Minibinder mutations against UPF0297 protein GX291_04550

The target is UPF0297 protein GX291_04550, from Bacillota.

Target sequence: MSENLNNTMKYDGFQEQELSMSEVIRIVYRALKERGYEPENQIVGYILSGDPTYITSHNDARKLVRQVERDDLLAAILKSYIENEKIAE

Starting minibinder: SSPVGQFLVVVMATLLPVAAKDPEKARKFERLLDRMLELKRRRASDEELRALAEEMMEAVEPPESVLEEIRRRASAEENRAVVERVMRRQQ

The two are predicted to dock like this:
């Protein structure tokens, strides 16, 4: 049964109807770790190739990555890294 | 998963390590990431996104080996042409 998601498809917060990119990465990372992968290697492989088989099907992580665009995902990761590491200061 | 989306992934991934070595390049790169997210939000055209990728490569000024890798992985002629233009300007 699907929910009516109103008109909020935004990255500006943690909407109950949509996962933030941070939440997507957290779910995917944990699923990969639980399956014995090194998650960073698998996530980088997926982002660079577009091949979802890098991402385990465990906990529906593969389904989740198919619902977001890889360039948006990567840009969010890089912005967070630059900001948190103060690289541009 | 458009060809320009894949192109942006490759451009961003290969440019980050280069930009991270120089705070001024990192600032320019961060501003361009903000612009990419804004362009995507307002559903900018592929042409606008290609122009942004060009700006990223020009701002970061990566070595030729990085530009060659980006060109090699660009499947669409329009995306390869952008990289070749940057390469000519740096040579």
């Amino acid at each position: 049964m699907s929910e009516n998601l109103n008109n909020t498809m935004k990255y500006d917060g943690f909407q109950e109807q949509e996962l933030s990119m941070s939440e997507v990465i957290r779910i995917v990372y944990r699923a990969l770790k639980e399956r014995g992968y090194e998650p960073e290697n698998q996530i980088v492989g997926y982002i660079l190739s577009g091949d979802p088989t890098y991402i385990t099907s465990h906990n529906d992580a593969r389904k989740l990555v198919r619902q977001v665009e890889r360039d948006d995902l990567l840009a969010a990761i890089l912005k967070s890294y630059i900001e948190n590491e103060k690289i541009a200061e | 998963s458009s060809p320009v989306g894949q192109f942006l992934v490759v451009v961003m991934a290969t440019l980050l390590p280069v930009a991270a070595k120089d705070p001024e390049k990192a600032r320019k790169f961060e501003r361009l990431l903000d612009r990419m997210l804004e362009l995507k939000r307002r559903r900018a055209s592929d042409e606008e996104l290609r122009a942004l990728a060009e700006e990223m490569m020009e701002a970061v000024e990566p070595p030729e080996s990085v530009l060659e890798e980006i060109r090699r992985r660009a499947s669409a002629e329009e995306n390869r042409a952008v990289v070749e233009r940057v390469m000519r300007r740096q040579q």

Every structure and every effect described here is computed, read from a structure prediction model's view of the interface, and no experiment has confirmed any of it.

Trial 1. Mutations: alanine 26 to leucine, glutamate 30 to glutamine, leucine 33 to isoleucine and lysine 40 to leucine, all in the binder's helix 2. Probably a worse binder, so the starting design remains the parent sequence. In the parent, Ala26 sits against target Ile87 and Ala88, Glu30 against Ile82, and Leu33 against Leu78 and Lys79, while Lys40 forms salt bridges with target Asp71 and Asp72. For the variant, the model settles on no reliable placement, so there are no new contacts to read. Losing the positive charge of Lys40 opposite two aspartates may well hurt, but four mutations arrive together and none can be blamed alone.

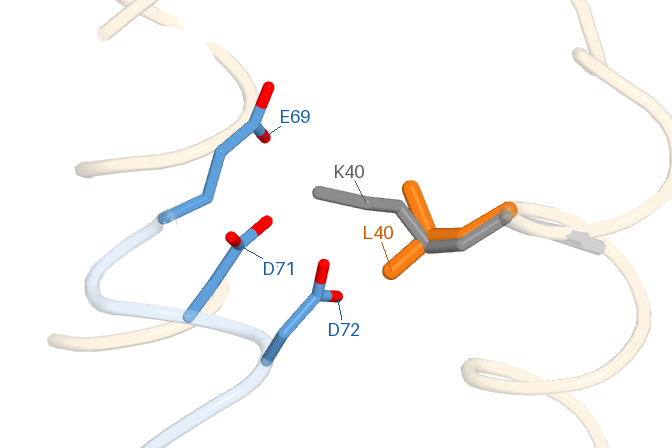
Lysine 40 to leucine near target Glu69, Asp71 and Asp72, with the old side chain gray, the new one orange and the target's residues blue, the variant laid onto the earlier design's pose. Only one of the repeated predictions is pictured each time, with dashes for its possible hydrogen bonds; the description keeps to bonds found in a majority of the models.

Trial 2. Mutations: leucine 8 to tyrosine in helix 1 and proline 23 to valine in helix 2. Predicted binding: improved relative to the parent sequence, and both mutations are carried forward. Tyr8 rests on target Asp71 just as Leu8 did. Val23, like Pro23 before it, makes only light contact with target Ile87, Ala88 and Glu89. Elsewhere, the binder's Ala20 loses its contact with Ile87. Nothing in these contacts accounts for the gain, and the two mutations can't be separated here.

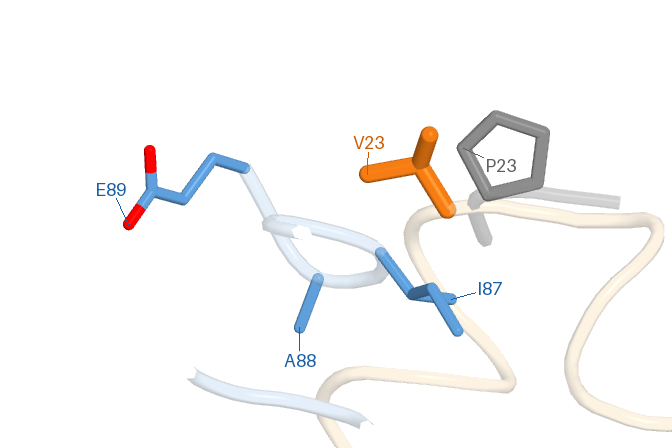
Proline 23 to valine, shown with target Ile87, Ala88 and Glu89.

Trial 3. Mutations: tyrosine 8 to phenylalanine, leucine 33 to tyrosine, aspartate 34 to leucine and leucine 37 to tyrosine. Introducing all four is expected to lower binding to the target by a large margin, and the parent sequence stays as it was. Before the change, Tyr8 touches target Asp71, Leu33 lies on Lys79, Asp34 forms a salt bridge with Lys79, and Leu37 packs against Asp72 and Ala75. Afterward the predicted pose is too uncertain to interpret. Two bulky tyrosines replacing leucines, plus the loss of a charge that pairs with Lys79, could plausibly disturb helix 2, though the trial doesn't say which mutation matters most.

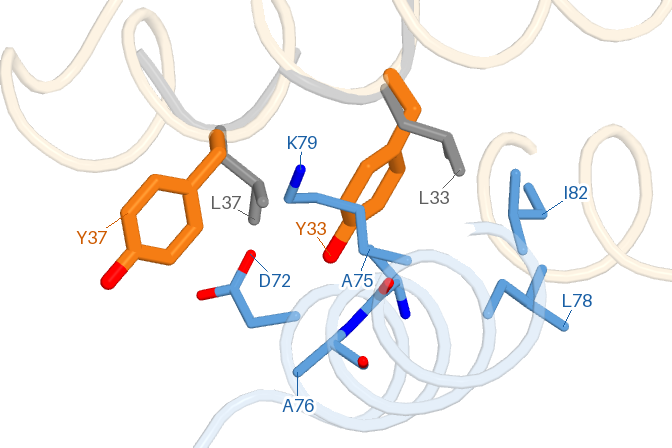
Leucine 33 to tyrosine and leucine 37 to tyrosine near target Asp72, Ala75, Ala76, Leu78, Lys79 and Ile82, the variant laid onto the earlier design's pose.

Trial 4. Mutation: glutamine 6 to arginine, in helix 1. All told, this variant is predicted to bind the target more weakly, and the parent sequence is kept. Gln6 hydrogen-bonds to target Arg70. The model gives no dependable pose for Arg6, so its contacts are unknown. The likely problem is charge: a neutral, polar partner for Arg70 is replaced by a second positive side chain. Here the mutation stands alone, so the predicted loss belongs to it, at least in this parent.

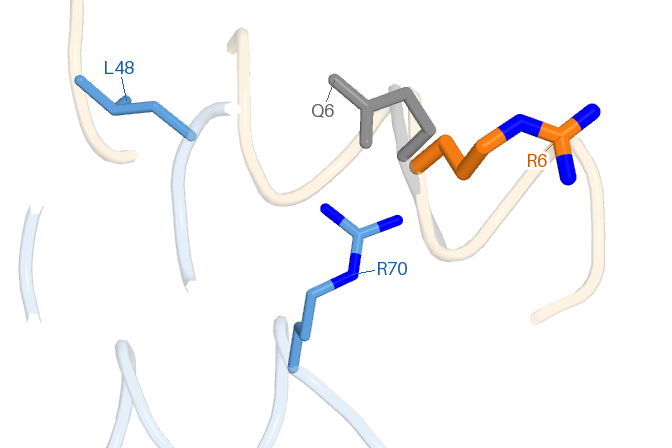
Glutamine 6 to arginine near target Leu48 and Arg70, the variant laid onto the earlier design's pose.

Trial 5. Mutations: glutamine 6 to arginine and alanine 13 to arginine in helix 1, with leucine 33 to isoleucine and lysine 40 to arginine in helix 2. Probably a much worse binder, and none of the four is kept. In the parent, Gln6 hydrogen-bonds to target Arg70, Ala13 lightly touches Leu74, Leu33 lies on Lys79, and Lys40 pairs with Asp71 and Asp72. No trustworthy interface is predicted for the variant. Arg6 already looked unfavorable alone, and a large charged residue at 13 is a doubtful neighbor for Leu74. Lysine to arginine keeps the positive charge, so charge loss can't be the explanation at 40.

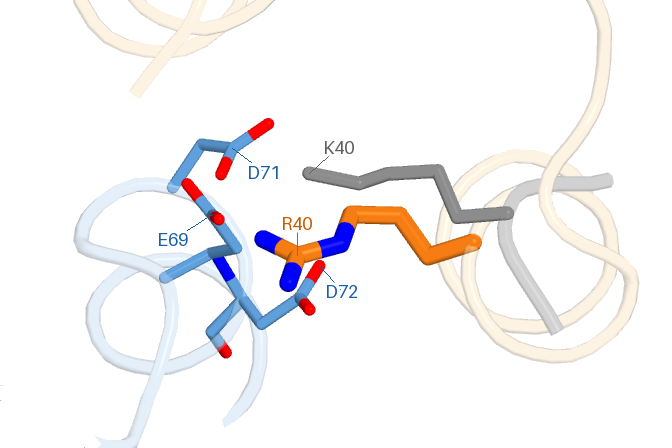
Lysine 40 to arginine near target Glu69, Asp71 and Asp72, the variant laid onto the earlier design's pose.

Trial 6. Mutation: methionine 12 to alanine, in helix 1. Predicted binding: strongly weakened relative to the parent sequence, which therefore keeps Met12. That methionine lies across target Asp71, Leu74 and Ala75. With alanine, the model no longer finds a confident arrangement. The simplest inference is lost bulk: alanine is too short to fill the space that methionine's long nonpolar side chain occupies. Because this is a single mutation, it is good evidence that the model relies on Met12.

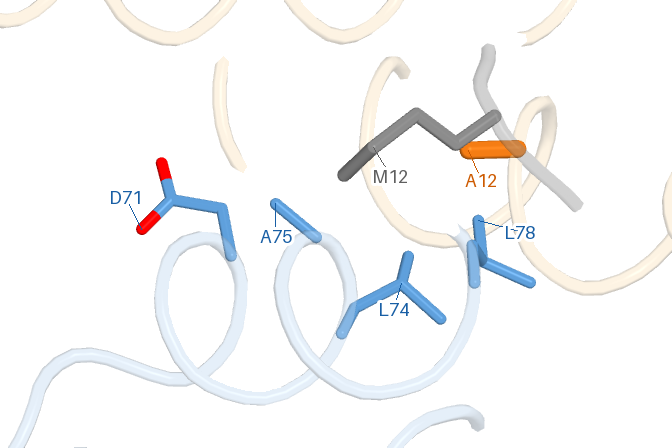
Methionine 12 to alanine, shown with target Asp71, Leu74, Ala75 and Leu78.

Trial 7. Mutation: methionine 36 to arginine, in helix 2. Introducing it is expected to raise binding to the target by a large margin, and Arg36 joins the parent sequence. Met36 only grazes target Asp71, Asp72 and Ala75. Arg36 packs against Asp71 and forms salt bridges with both Asp71 and Asp72. Around it, Glu30 gains a salt bridge with Lys79 and Ala20 regains Ile87, while Tyr8, Phe29 and Leu33 each give up a contact. Positive charge facing two aspartates is the likely reason for the gain, since methionine offers them no charge at all.

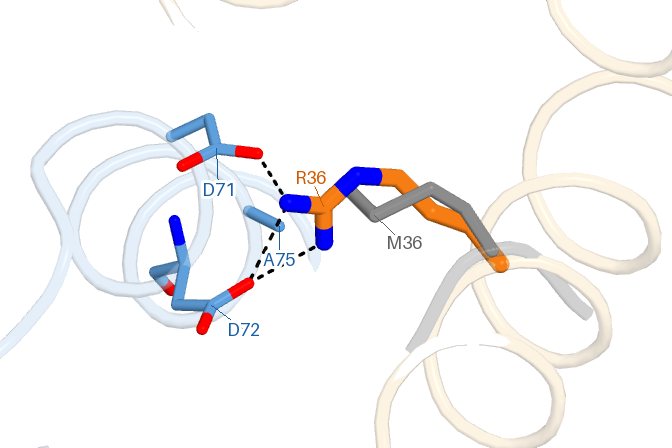
Methionine 36 to arginine, shown with target Asp71, Asp72 and Ala75.

Trial 8. Mutation: arginine 36 to histidine. All told, this variant is predicted to bind the target much more weakly, so Arg36 stays. His36 still packs against target Asp71 and hydrogen-bonds to it, but the salt bridges with Asp71 and Asp72 are gone. Glu30 also loses its salt bridge with Lys79, although Phe29 and Leu33 pick up contacts with Leu78. Histidine is shorter than arginine and mostly uncharged at neutral pH, which probably makes it a poorer match for the acidic pair.

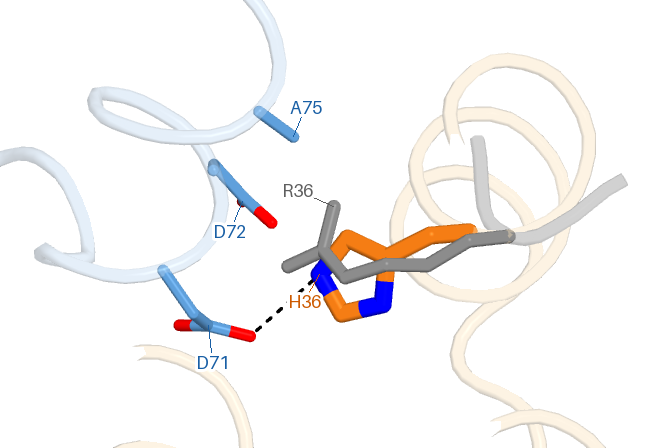
Arginine 36 to histidine, shown with target Asp71, Asp72 and Ala75.

Trial 9. Mutations: glutamine 6 to arginine and valine 23 to proline. Probably a worse binder, and the parent sequence keeps Gln6 and Val23. The hydrogen bond from Gln6 to target Arg70 disappears, and Arg6 makes only a passing contact with that residue. Val23 packs against Ala88 and Glu89, whereas Pro23 touches the same stretch more loosely. Like charges at Arg6 and Arg70 offer a reasonable explanation, in line with the predicted loss when Arg6 was tried alone. Whether proline adds to the damage is unresolved.

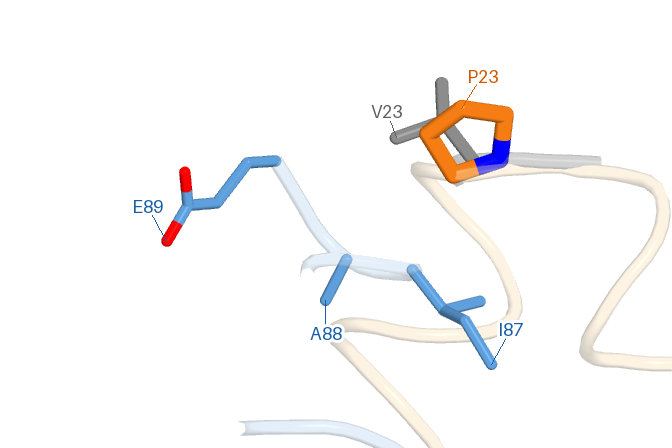
Valine 23 to proline, shown with target Ile87, Ala88 and Glu89.

Trial 10. Mutation: arginine 36 to tyrosine. Predicted binding: strongly weakened relative to the parent sequence, and Arg36 is retained. Tyr36 hydrogen-bonds to target Asp71 and packs against Asp71 and Ala75, so it is hardly idle. What it lacks is the positive charge that formed salt bridges with Asp71 and Asp72. Leu33 and Asp34 gain packing nearby, yet the predicted loss is still large. As with histidine, one hydrogen bond to Asp71 does not seem to replace the charge pairing.

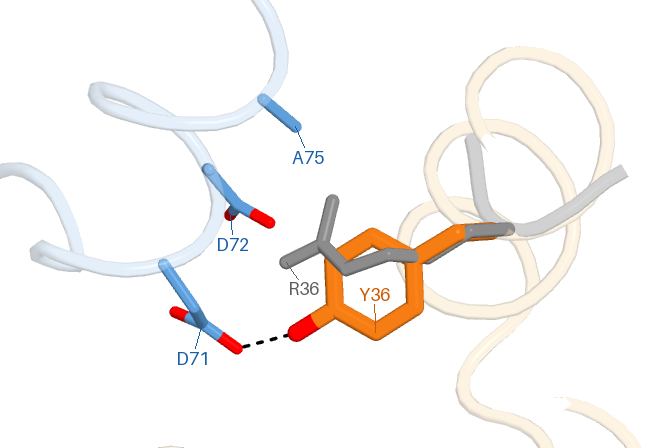
Arginine 36 to tyrosine, shown with target Asp71, Asp72 and Ala75.

Trial 11. Mutation: glutamate 30 to histidine, in helix 2. Introducing it is expected to leave binding to the target about the same, and the parent sequence keeps Glu30. Glu30 forms a salt bridge with target Lys79 and packs on Ile82, but sits close to the like-charged Glu83. His30 gives up Lys79, keeps Ile82, and gains a hydrogen bond to Glu83. Lys40 also loses a salt bridge with Glu69. One plausible reading is a trade: a favorable pairing is lost while an unfavorable one is relieved.

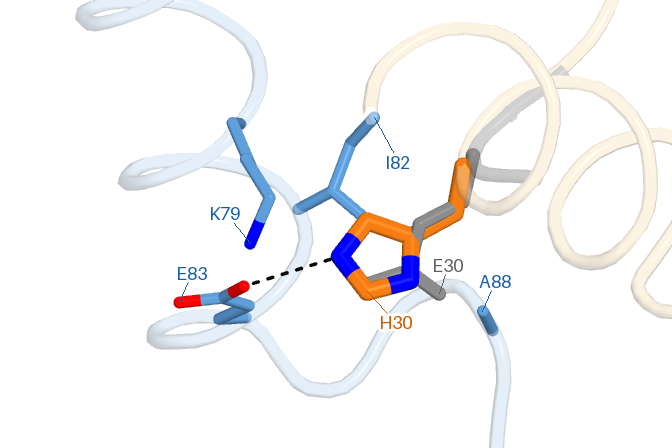
Glutamate 30 to histidine, shown with target Lys79, Ile82, Glu83 and Ala88.

Trial 12. Mutations: serine 1 to aspartate, glycine 5 to tyrosine, valine 9 to methionine and aspartate 34 to tyrosine. All told, the combined variant is predicted to bind the target much more weakly, and nothing is carried forward. Some new contacts look attractive: Asp1 forms a salt bridge with target Arg70, and Tyr5 packs on Asp71 and hydrogen-bonds to it and to the backbone of Arg70 and Asp71. Against that, Met9 loses Ile47 and Leu48, Tyr34 has no salt bridge with Lys79, and Arg36 no longer packs on Asp71. The losses may outweigh the gains, but the trial can't rank them.

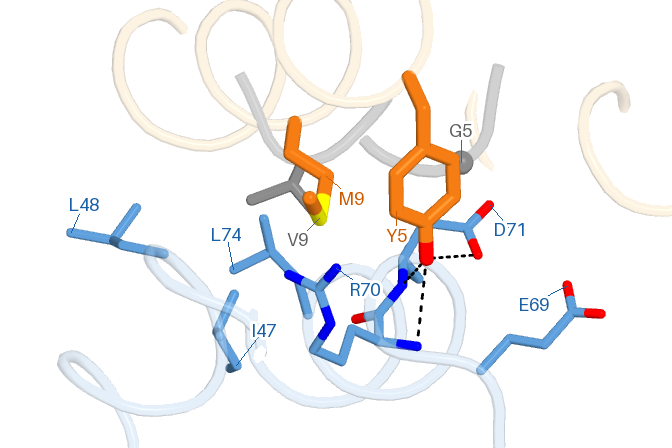
Valine 9 to methionine and glycine 5 to tyrosine, shown with target Ile47, Leu48, Glu69, Arg70, Asp71 and Leu74.

Trial 13. Mutations: glutamate 30 to lysine and arginine 36 to tryptophan. Probably a much worse binder, with the parent sequence unchanged. In the parent, Glu30 pairs with target Lys79 and Arg36 with Asp71 and Asp72. The variant has no reliable predicted pose. Tryptophan removes the charge facing the two aspartates, which fits the losses seen with histidine and tyrosine. Lys30 would also put a positive charge near Lys79, but its own share of the effect is unknown.

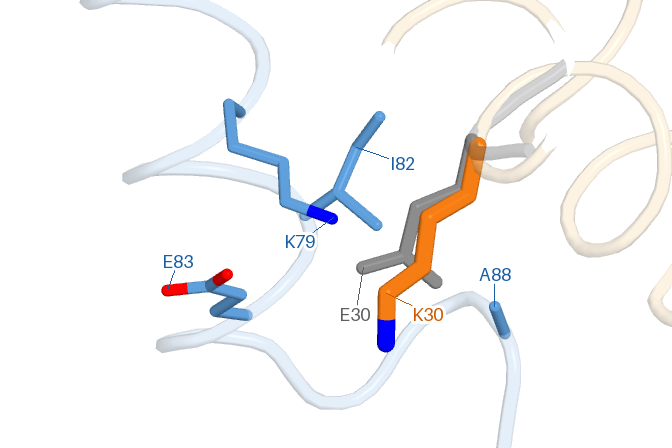
Glutamate 30 to lysine near target Lys79, Ile82, Glu83 and Ala88, the variant laid onto the earlier design's pose.

Trial 14. Mutation: glycine 5 to asparagine, in helix 1. Predicted binding: essentially unchanged relative to the parent sequence, which keeps Gly5. Glycine has no side chain to offer and only brushes target Asp71. Asn5 packs on Asp71 and hydrogen-bonds to Glu69. The added contacts bring no clear predicted benefit, and they don't show why.

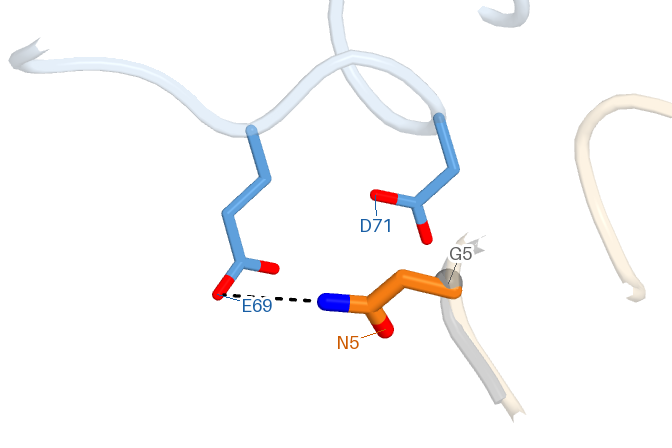
Glycine 5 to asparagine, shown with target Glu69 and Asp71.

Trial 15. Mutations: glutamine 6 to arginine, tyrosine 8 to leucine, leucine 16 to phenylalanine and glutamate 30 to aspartate. Introducing the four together is expected to raise binding to the target, and all become part of the parent sequence. Phe16 keeps target Tyr81 and Ile82 and adds Leu78 and Ile87. Leu8 packs on Asp71, and Asp30 retains both the salt bridge with Lys79 and the contact with Ile82. Arg6, however, sits near like-charged Arg70. The larger aromatic ring at 16 is a plausible contributor, but the gain belongs to the set, and Arg6 may simply be tolerated within it.

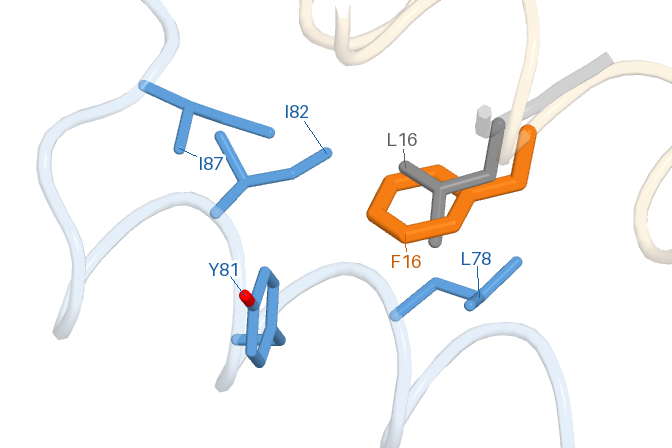
Leucine 16 to phenylalanine, shown with target Leu78, Tyr81, Ile82 and Ile87.

Trial 16. Mutation: aspartate 30 to isoleucine. All told, this variant is predicted to bind the target no differently, and Asp30 stays in the parent sequence. Ile30 still packs on target Ile82 but cannot form the salt bridge with Lys79. Phe29 gains Ile82, while Phe16 loses Ile87 and Arg36 loses some of its contact with Asp71. A nonpolar side chain suits Ile82, which may offset the missing charge pair.

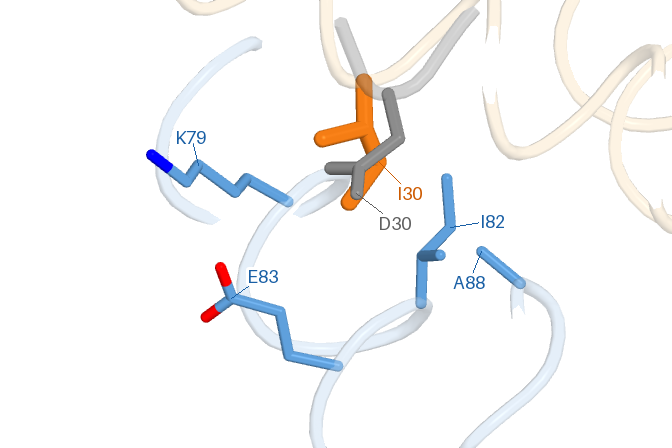
Aspartate 30 to isoleucine, shown with target Lys79, Ile82, Glu83 and Ala88.

The best design overall is the one from trial 15, predicted to bind far better than the start. It differs from the start at five positions: Arg6, Phe16, Val23, Asp30 and Arg36. Position 8 has returned to leucine.

Final sequence: SSPVGRFLVVVMATLFPVAAKDVEKARKFDRLLDRRLELKRRRASDEELRALAEEMMEAVEPPESVLEEIRRRASAEENRAVVERVMRRQQ

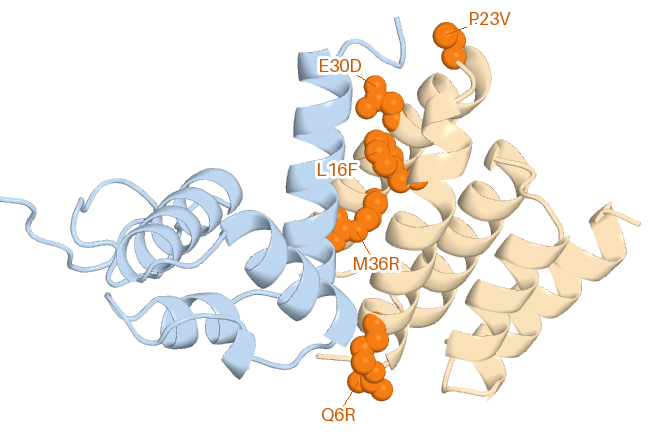
The whole final complex, with the target pale blue, the binder pale orange and the side chains that differ from the start as orange spheres.

What does this target want from a binder? The predictions favor positive charge facing the acidic patch of Glu69, Asp71 and Asp72. Position 36 makes the clearest case: arginine is strongly preferred to methionine, histidine and tyrosine, each compared directly. Lys40 serves the same patch and is best left alone, though its replacements failed only in combinations.

The predictions also favor nonpolar bulk along helix 1. Met12 should not be cut down to alanine. Phe16 reaches Leu78, Tyr81, Ile82 and Ile87, but its benefit was never isolated. Val9 and, in helix 2, Leu33 are sensible to keep, with the same caution about combined mutations.

Near Lys79, Asp34 offers a matching negative charge and was replaced only in failing sets. Position 30 is more forgiving: histidine in place of glutamate, and isoleucine in place of aspartate, are both predicted to be neutral. At position 6, avoid assuming arginine helps: it looks unfavorable alone beside Arg70, yet is present in the best design. Finally, new contacts are no guarantee of a better prediction, as the mutations at position 5 show.